Researcher: How does a small helical protein grip a surface of leucines, alanines and tryptophans, dotted with charged groups? That is the problem posed by this SseB-like protein of the Microbacterium type III secretion system.

The target is: MIAIRHVDDPEFVVALPSDEMDDAARWDWARGAVADTASRHGADAVRSDLAVEFAARAQAKISGEGAAGVLLYVPSWRVWTAVRVAVSDLEPTPQEVEAFVRPAALLPPQVRVTPELPIGRGASSTVLVSADPALGAVRWLFVPPGRGIRVDITPVTAPAVTATAALTEVFLSTVRIEGVDGARSAAFEPERLASPPDLEGRSWPEWAS

The starting minibinder is: MVKLTKREKAVIKVAFNKVLIFMRMLAHFIKDKKKLKKVKKIYKKYKKLYKKFSDLSDDEIVEVYEKASKDLKEIVENN

A model of the two together, with the target as the first chain:
Amino acid sequence: MIAIRHVDDPEFVVALPSDEMDDAARWDWARGAVADTASRHGADAVRSDLAVEFAARAQAKISGEGAAGVLLYVPSWRVWTAVRVAVSDLEPTPQEVEAFVRPAALLPPQVRVTPELPIGRGASSTVLVSADPALGAVRWLFVPPGRGIRVDITPVTAPAVTATAALTEVFLSTVRIEGVDGARSAAFEPERLASPPDLEGRSWPEWAS
Amino acid sequence: MVKLTKREKAVIKVAFNKVLIFMRMLAHFIKDKKKLKKVKKIYKKYKKLYKKFSDLSDDEIVEVYEKASKDLKEIVENN
Repeated sequence: MIAIRHVDDPEFVVALPSDEMDDAARWDWARGAVADTASRHGADAVRSDLAVEFAARAQAKISGEGAAGVLLYVPSWRVWTAVRVAVSDLEPTPQEVEAFVRPAALLPPQVRVTPELPIGRGASSTVLVSADPALGAVRWLFVPPGRGIRVDITPVTAPAVTATAALTEVFLSTVRIEGVDGARSAAFEPERLASPPDLEGRSWPEWAS
Repeated sequence: MVKLTKREKAVIKVAFNKVLIFMRMLAHFIKDKKKLKKVKKIYKKYKKLYKKFSDLSDDEIVEVYEKASKDLKEIVENN
């Protein structure tokens, strides 16, 4: 397992334990995570009955997948998301790259080049997960030589995605991965993956009609 | 008066682009023609501001992003 380090701003981030936990320990941990968030942001910052369940499920998923992850609190929307960071010691194929940045979705995902991060320059993909309720998600892909770094968030209400993605990128700026210095595989060109910048009617044919 | 670092401006520009992306995506599912016309007008306004992002002052960047986010929230809540 490749070592992943991150520096968690306690105002926004609660680390998900990577160890497997029994149910009692998981729920005790989840209640503590919610209490910590409420202490920092006020008792109404999280809906405690749903937030405890969300935190517990996120921990179970991260430990079960052998991934690293955090709970990210988004104060402007009073919501949590789970940020998952999965590192492979095998470089993704072009087909795997495409499948990750353009998953099957209601509308074509919108792919952009990320800002420069310590783990490198990559591609972010913005996905409409559901139209009703309106839910969105973002994925990030980085491809250093010989590695694949896949990042995603648990979907949030579409308006909250913007703040959520911004805070996730702040979190990603703290991520350090053993053997990753920001170099990019020669085969990985995120600029060629990016969706056209033109958001006018040509990329939106139903409006034109 | 707001002062933004170069990195903060870049982060807000990315966030503002995502607001536009979701406005466009959600408009695809709006059945009410009057509401759709309103959403298209709002989208076009913010798209013009996004194209001129580098010309906006720090105060304008924050104001435009906050207003765009609020409008997206209203589109979602009134759907």

Modeller: All the structures and outcomes I describe are computed, not measured. Each mutation is in the binder, and each mutant is compared with the parent sequence, the best design up to that point.

Researcher: Could Met25→Leu, in the first helix, strengthen binding?

Modeller: No, predicted binding falls. Met25 lies against the target's Leu107 and Leu128, and the mutant cannot be placed reliably. Branched leucine may lack methionine's flexible reach.

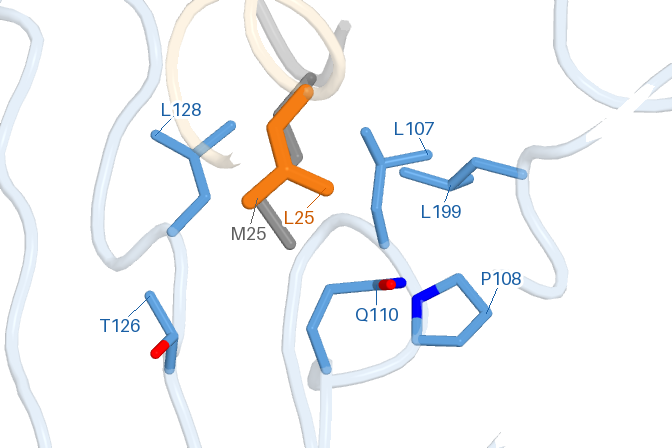
Met25→Leu near target Leu107 and Leu128, with the old side chain gray, the new one orange and target residues blue. Here and below, any dashes link polar atoms that lie close in one sampled model; some don't hold up in repeat predictions, and the text doesn't count them.

Researcher: How does Phe29→Leu compare with the parent sequence?

Modeller: It is predicted to bind far worse. Phe29 meets the target's Leu106, Leu107, Leu128 and Ala131. The mutant's position is uncertain, but leucine probably covers too little of this greasy patch.

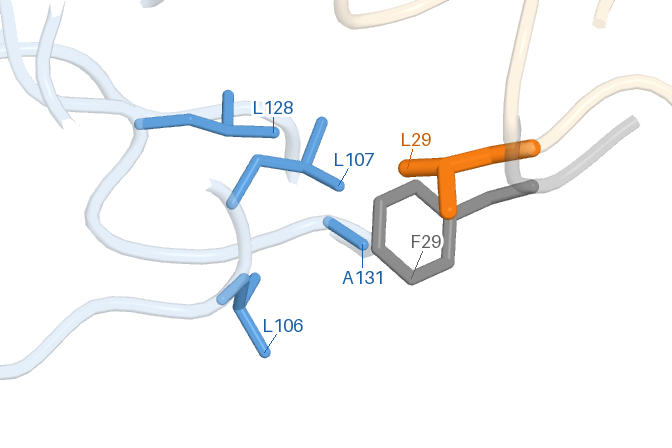
Phe29→Leu with target Leu106, Leu107, Leu128 and Ala131.

Researcher: True or false: Phe22→Thr costs binding.

Modeller: True, the predicted loss is large. Phe22 spans target strand residues, including Thr126, Leu128 and Gly136, and reaches helical Ala158 and Val161. No dependable arrangement emerges with threonine, which presumably leaves that space unfilled.

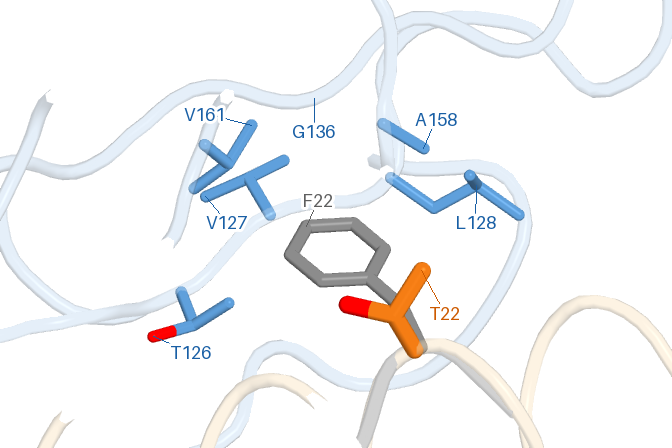
Phe22→Thr overlaid on the earlier design's pose, with target Thr126, Leu128, Gly136 and Val161.

Researcher: Does the Leu26→Trp mutant hold on as well?

Modeller: No, its modelled hold is much weaker. Leu26 nestles against the target's Leu128 and Ala134. Tryptophan gives no trustworthy complex, perhaps because its ring is too bulky there.

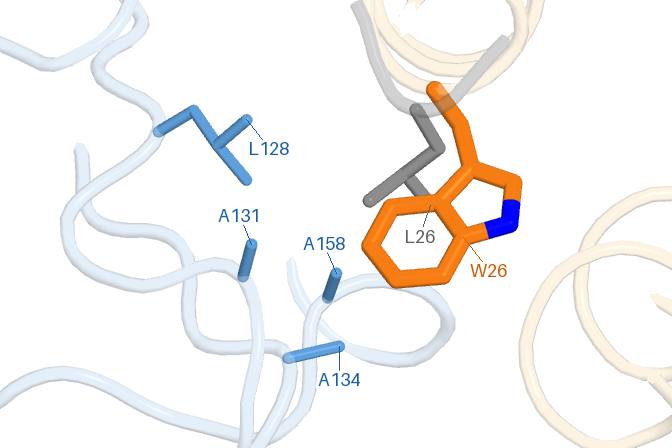
Leu26→Trp with target Leu128 and Ala134.

Researcher: Could Leu20→Ala improve binding?

Modeller: No, predicted binding drops. Leu20 touches the target's Leu199, which alanine may be too short to reach, though the mutant's placement is unclear.

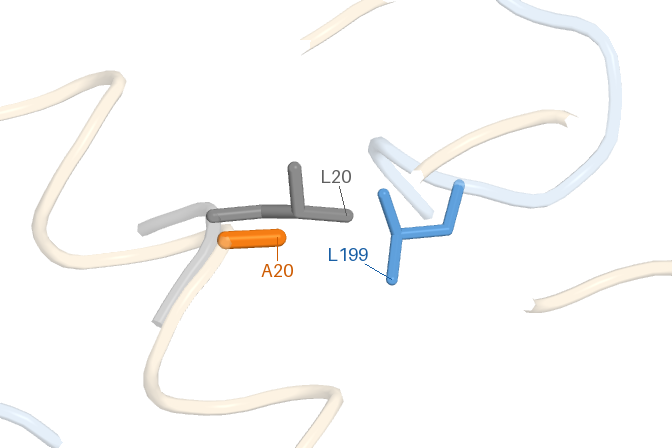
Leu20→Ala with target Leu199.

Researcher: Where does Phe29→Ile leave the binder?

Modeller: Far below the parent sequence in predicted binding, with no well-defined complex. Like leucine, isoleucine is greasy but lacks a flat ring for the target patch around Leu107. It also favors helices less.

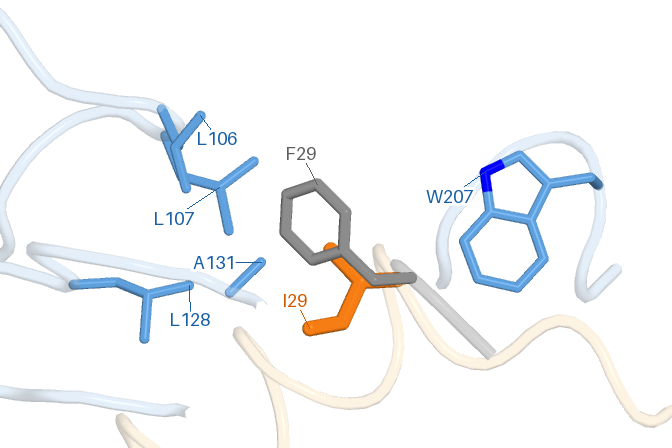
Phe29→Ile with target Leu106, Leu107, Leu128 and Ala131.

Researcher: True or false: Arg24→Phe sacrifices binding.

Modeller: False, it gains predicted binding and enters the parent sequence. Arg24 rests against the target's Trp204, whereas phenylalanine meets Leu199 and Trp207. A ring plausibly suits this hydrophobic corner, although that doesn't show one is required.

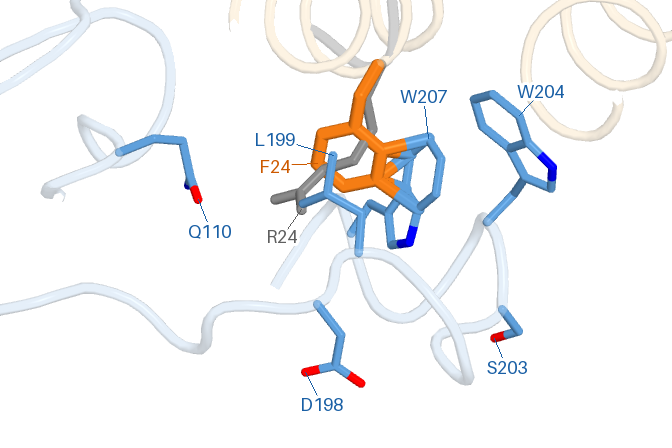
Arg24→Phe with target Leu199, Trp204 and Trp207.

Researcher: Does Leu72→Lys, in the third helix, keep the same grip?

Modeller: No, the computed grip is far weaker. Leu72 sits against the target's Pro159, and the mutant has no convincing placement. Lysine may put a charge where little can compensate for burying it.

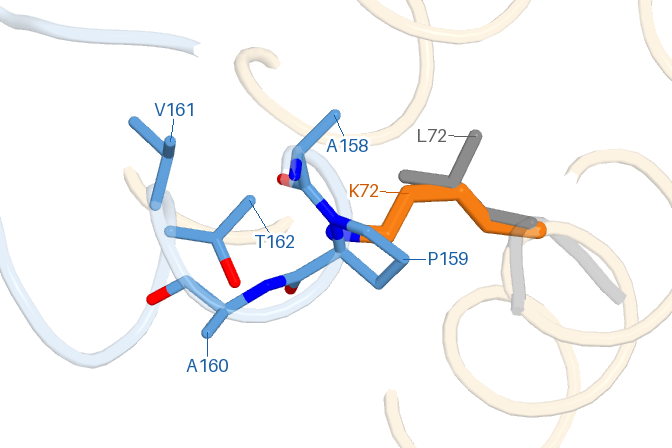
Leu72→Lys overlaid on the earlier design's pose, with target Ala158, Pro159 and Thr162.

Researcher: Could Leu20→Arg boost binding?

Modeller: No, predicted binding declines. Leu20 now only grazes the target's Leu199, and arginine finds no lasting partner. Binder Asn17 also loses its hydrogen bond to target Arg112, and binder Tyr43 its contact with Leu199. Together with the alanine result, this suggests leucine supports the surrounding interface.

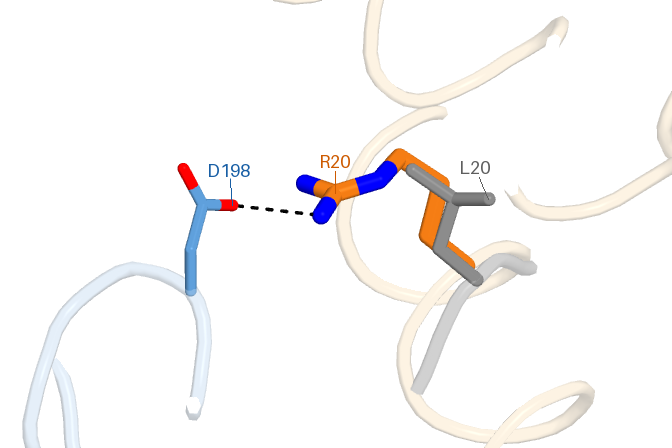
Leu20→Arg with target Asp198.

Researcher: How does binding compare after His28→Leu?

Modeller: It is predicted to be worse. His28 touches the target's Leu107 and Trp207, while leucine keeps only Leu107. Histidine's flat ring may bridge the two better.

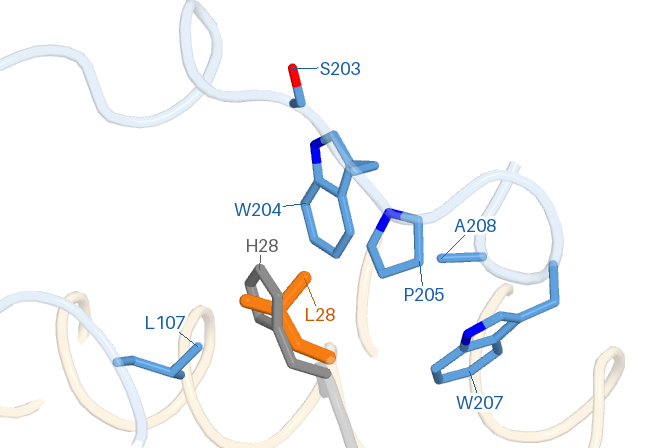
His28→Leu with target Leu107, Trp204 and Trp207.

Researcher: True or false: Lys18→Tyr weakens binding.

Modeller: False, predicted binding improves, and the mutation is carried forward. Tyrosine keeps lysine's contacts with the target's Val138, Thr162 and Ala165 and adds a hydrogen bond to Glu169. Binder Val14 also gains contact with target Ala166. A ring tipped with a hydroxyl seems to suit this mixed surface, even though binder Asn17, Phe22 and Tyr43 lose their respective contacts with target Arg112, Val127 and Leu199.

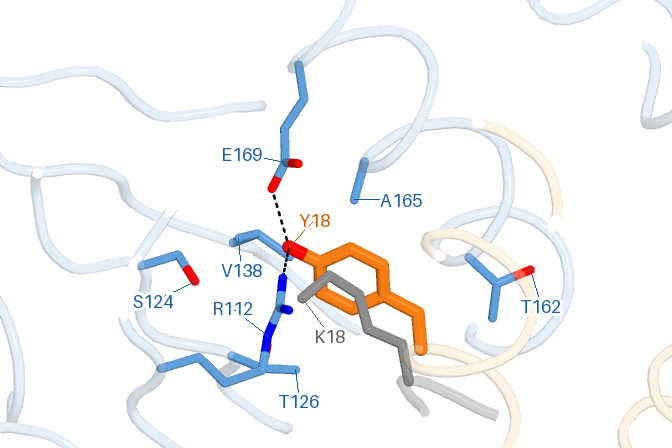
Lys18→Tyr with target Val138, Thr162, Ala165 and Glu169.

Researcher: Does the Tyr18→Gly mutant hold on equally well?

Modeller: No, predicted binding falls sharply, and the complex becomes uncertain. Glycine has no side chain to cover the target's Val138 or reach Glu169, and it may also loosen the binder's helix.

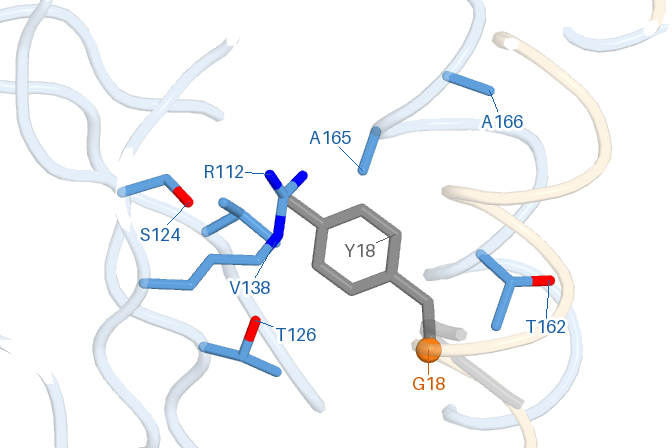
Tyr18→Gly with target Val138, Thr162 and Ala165.

Researcher: Could Phe29→Tyr tighten binding?

Modeller: No, predicted binding is much worse. Tyrosine still meets the target's Leu107, Leu128 and Ala131 but loses Leu106, while binder Tyr65 gains a hydrogen bond to target Thr162. Those shifts hardly explain so large a drop. The hydroxyl may be unwelcome in a patch that seems to favor a purely nonpolar ring.

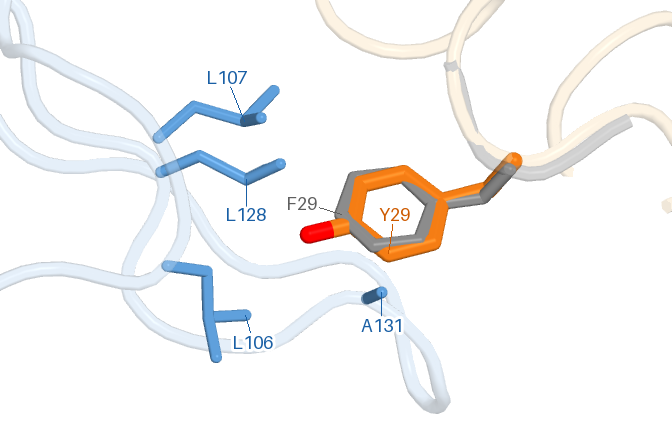
Phe29→Tyr with target Leu106, Leu107, Leu128 and Ala131.

Researcher: How does Val14→Ser fare against the parent sequence?

Modeller: It is predicted to bind better, so it is kept. Serine preserves valine's contact with the target's Ala166 and adds a hydrogen bond to Glu169. Binder Tyr18 now also lies against that glutamate. The carboxylate probably benefits from another hydroxyl partner.

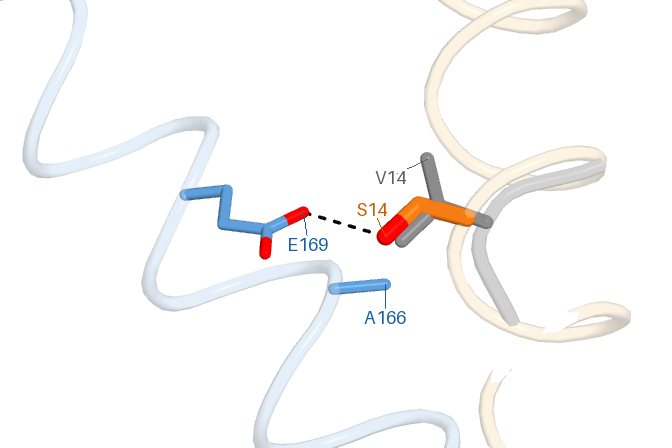
Val14→Ser with target Ala166 and Glu169.

Researcher: True or false: Phe24→Lys gives up binding.

Modeller: False, predicted binding stays about level, and the parent sequence keeps phenylalanine. Phe24 by now touches the target's Gln110, Leu199 and Trp204. Lysine retains only Trp204, and binder Met25 loses Gln110 too. So the ring appears dispensable here, and the contacts don't explain why lysine matches it when arginine earlier fell short.

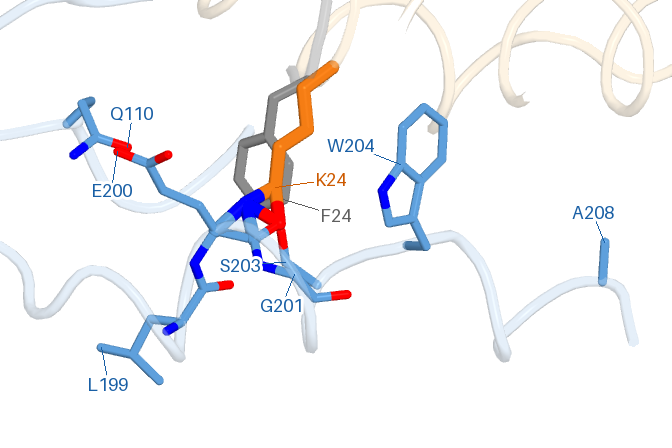
Phe24→Lys with target Gln110, Leu199 and Trp204.

Researcher: Does Lys40→Glu, in the second helix, hold on as well?

Modeller: Yes, about as well in the prediction, and the parent sequence is unchanged. Lys40 leans on the target's Trp207, whereas glutamate touches Trp204 and hydrogen bonds to it. One contact may simply offset the other.

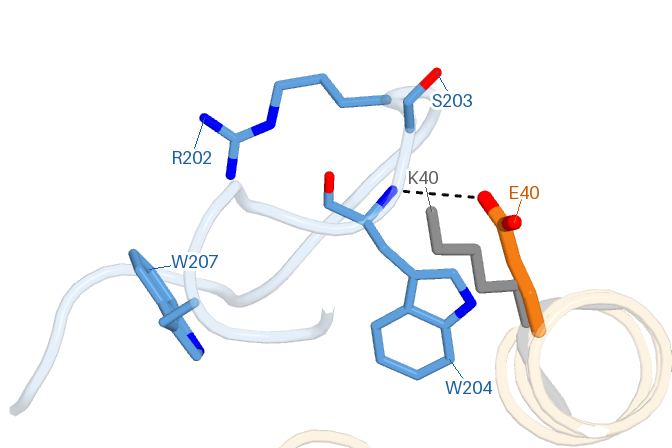
Lys40→Glu with target Trp204 and Trp207.

Researcher: Which design is best overall?

Modeller: The one carrying Val14→Ser + Lys18→Tyr + Arg24→Phe. It is predicted to bind far better than the starting design, with a confidently modelled interface.

Its sequence is: MVKLTKREKAVIKSAFNYVLIFMFMLAHFIKDKKKLKKVKKIYKKYKKLYKKFSDLSDDEIVEVYEKASKDLKEIVENN

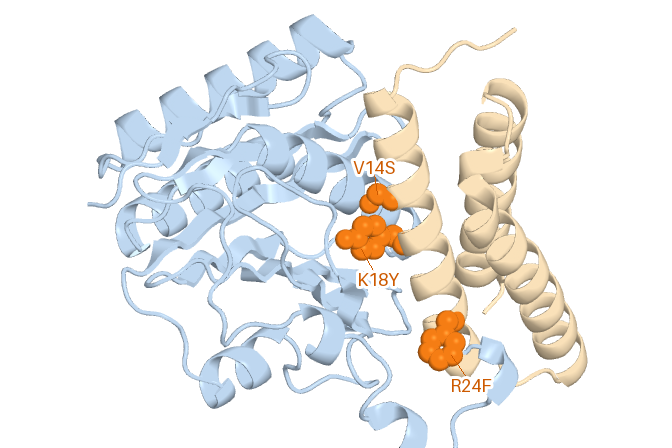
The final complex, with the target pale blue, the binder pale orange and the side chains from Val14→Ser + Lys18→Tyr + Arg24→Phe as orange spheres.

Researcher: What does this target want from a binder?

Modeller: The predictions favor a closely fitted hydrophobic face on the binder's first helix. Phe22, Met25, Leu26 and Phe29 surround the target's Leu128, with Phe29 preferred over every alternative tried. Binder His28 adds a ring beside target Leu107, Leu72 covers target Pro159, and Leu20 seems to play a supporting role.

For the target's Glu169, they favor hydroxyl donors: a small serine at binder position 14, and a tyrosine at 18 that also covers nonpolar surface. Position 24 accepts phenylalanine or lysine, and position 40 either charge.

The predictions argue against shrinking the aromatic side chains at 18, 22 and 29, swapping in leucine at 25 or 28, adding bulk at 26, putting a hydroxyl on the ring at 29, or placing a positive charge at 20 or 72.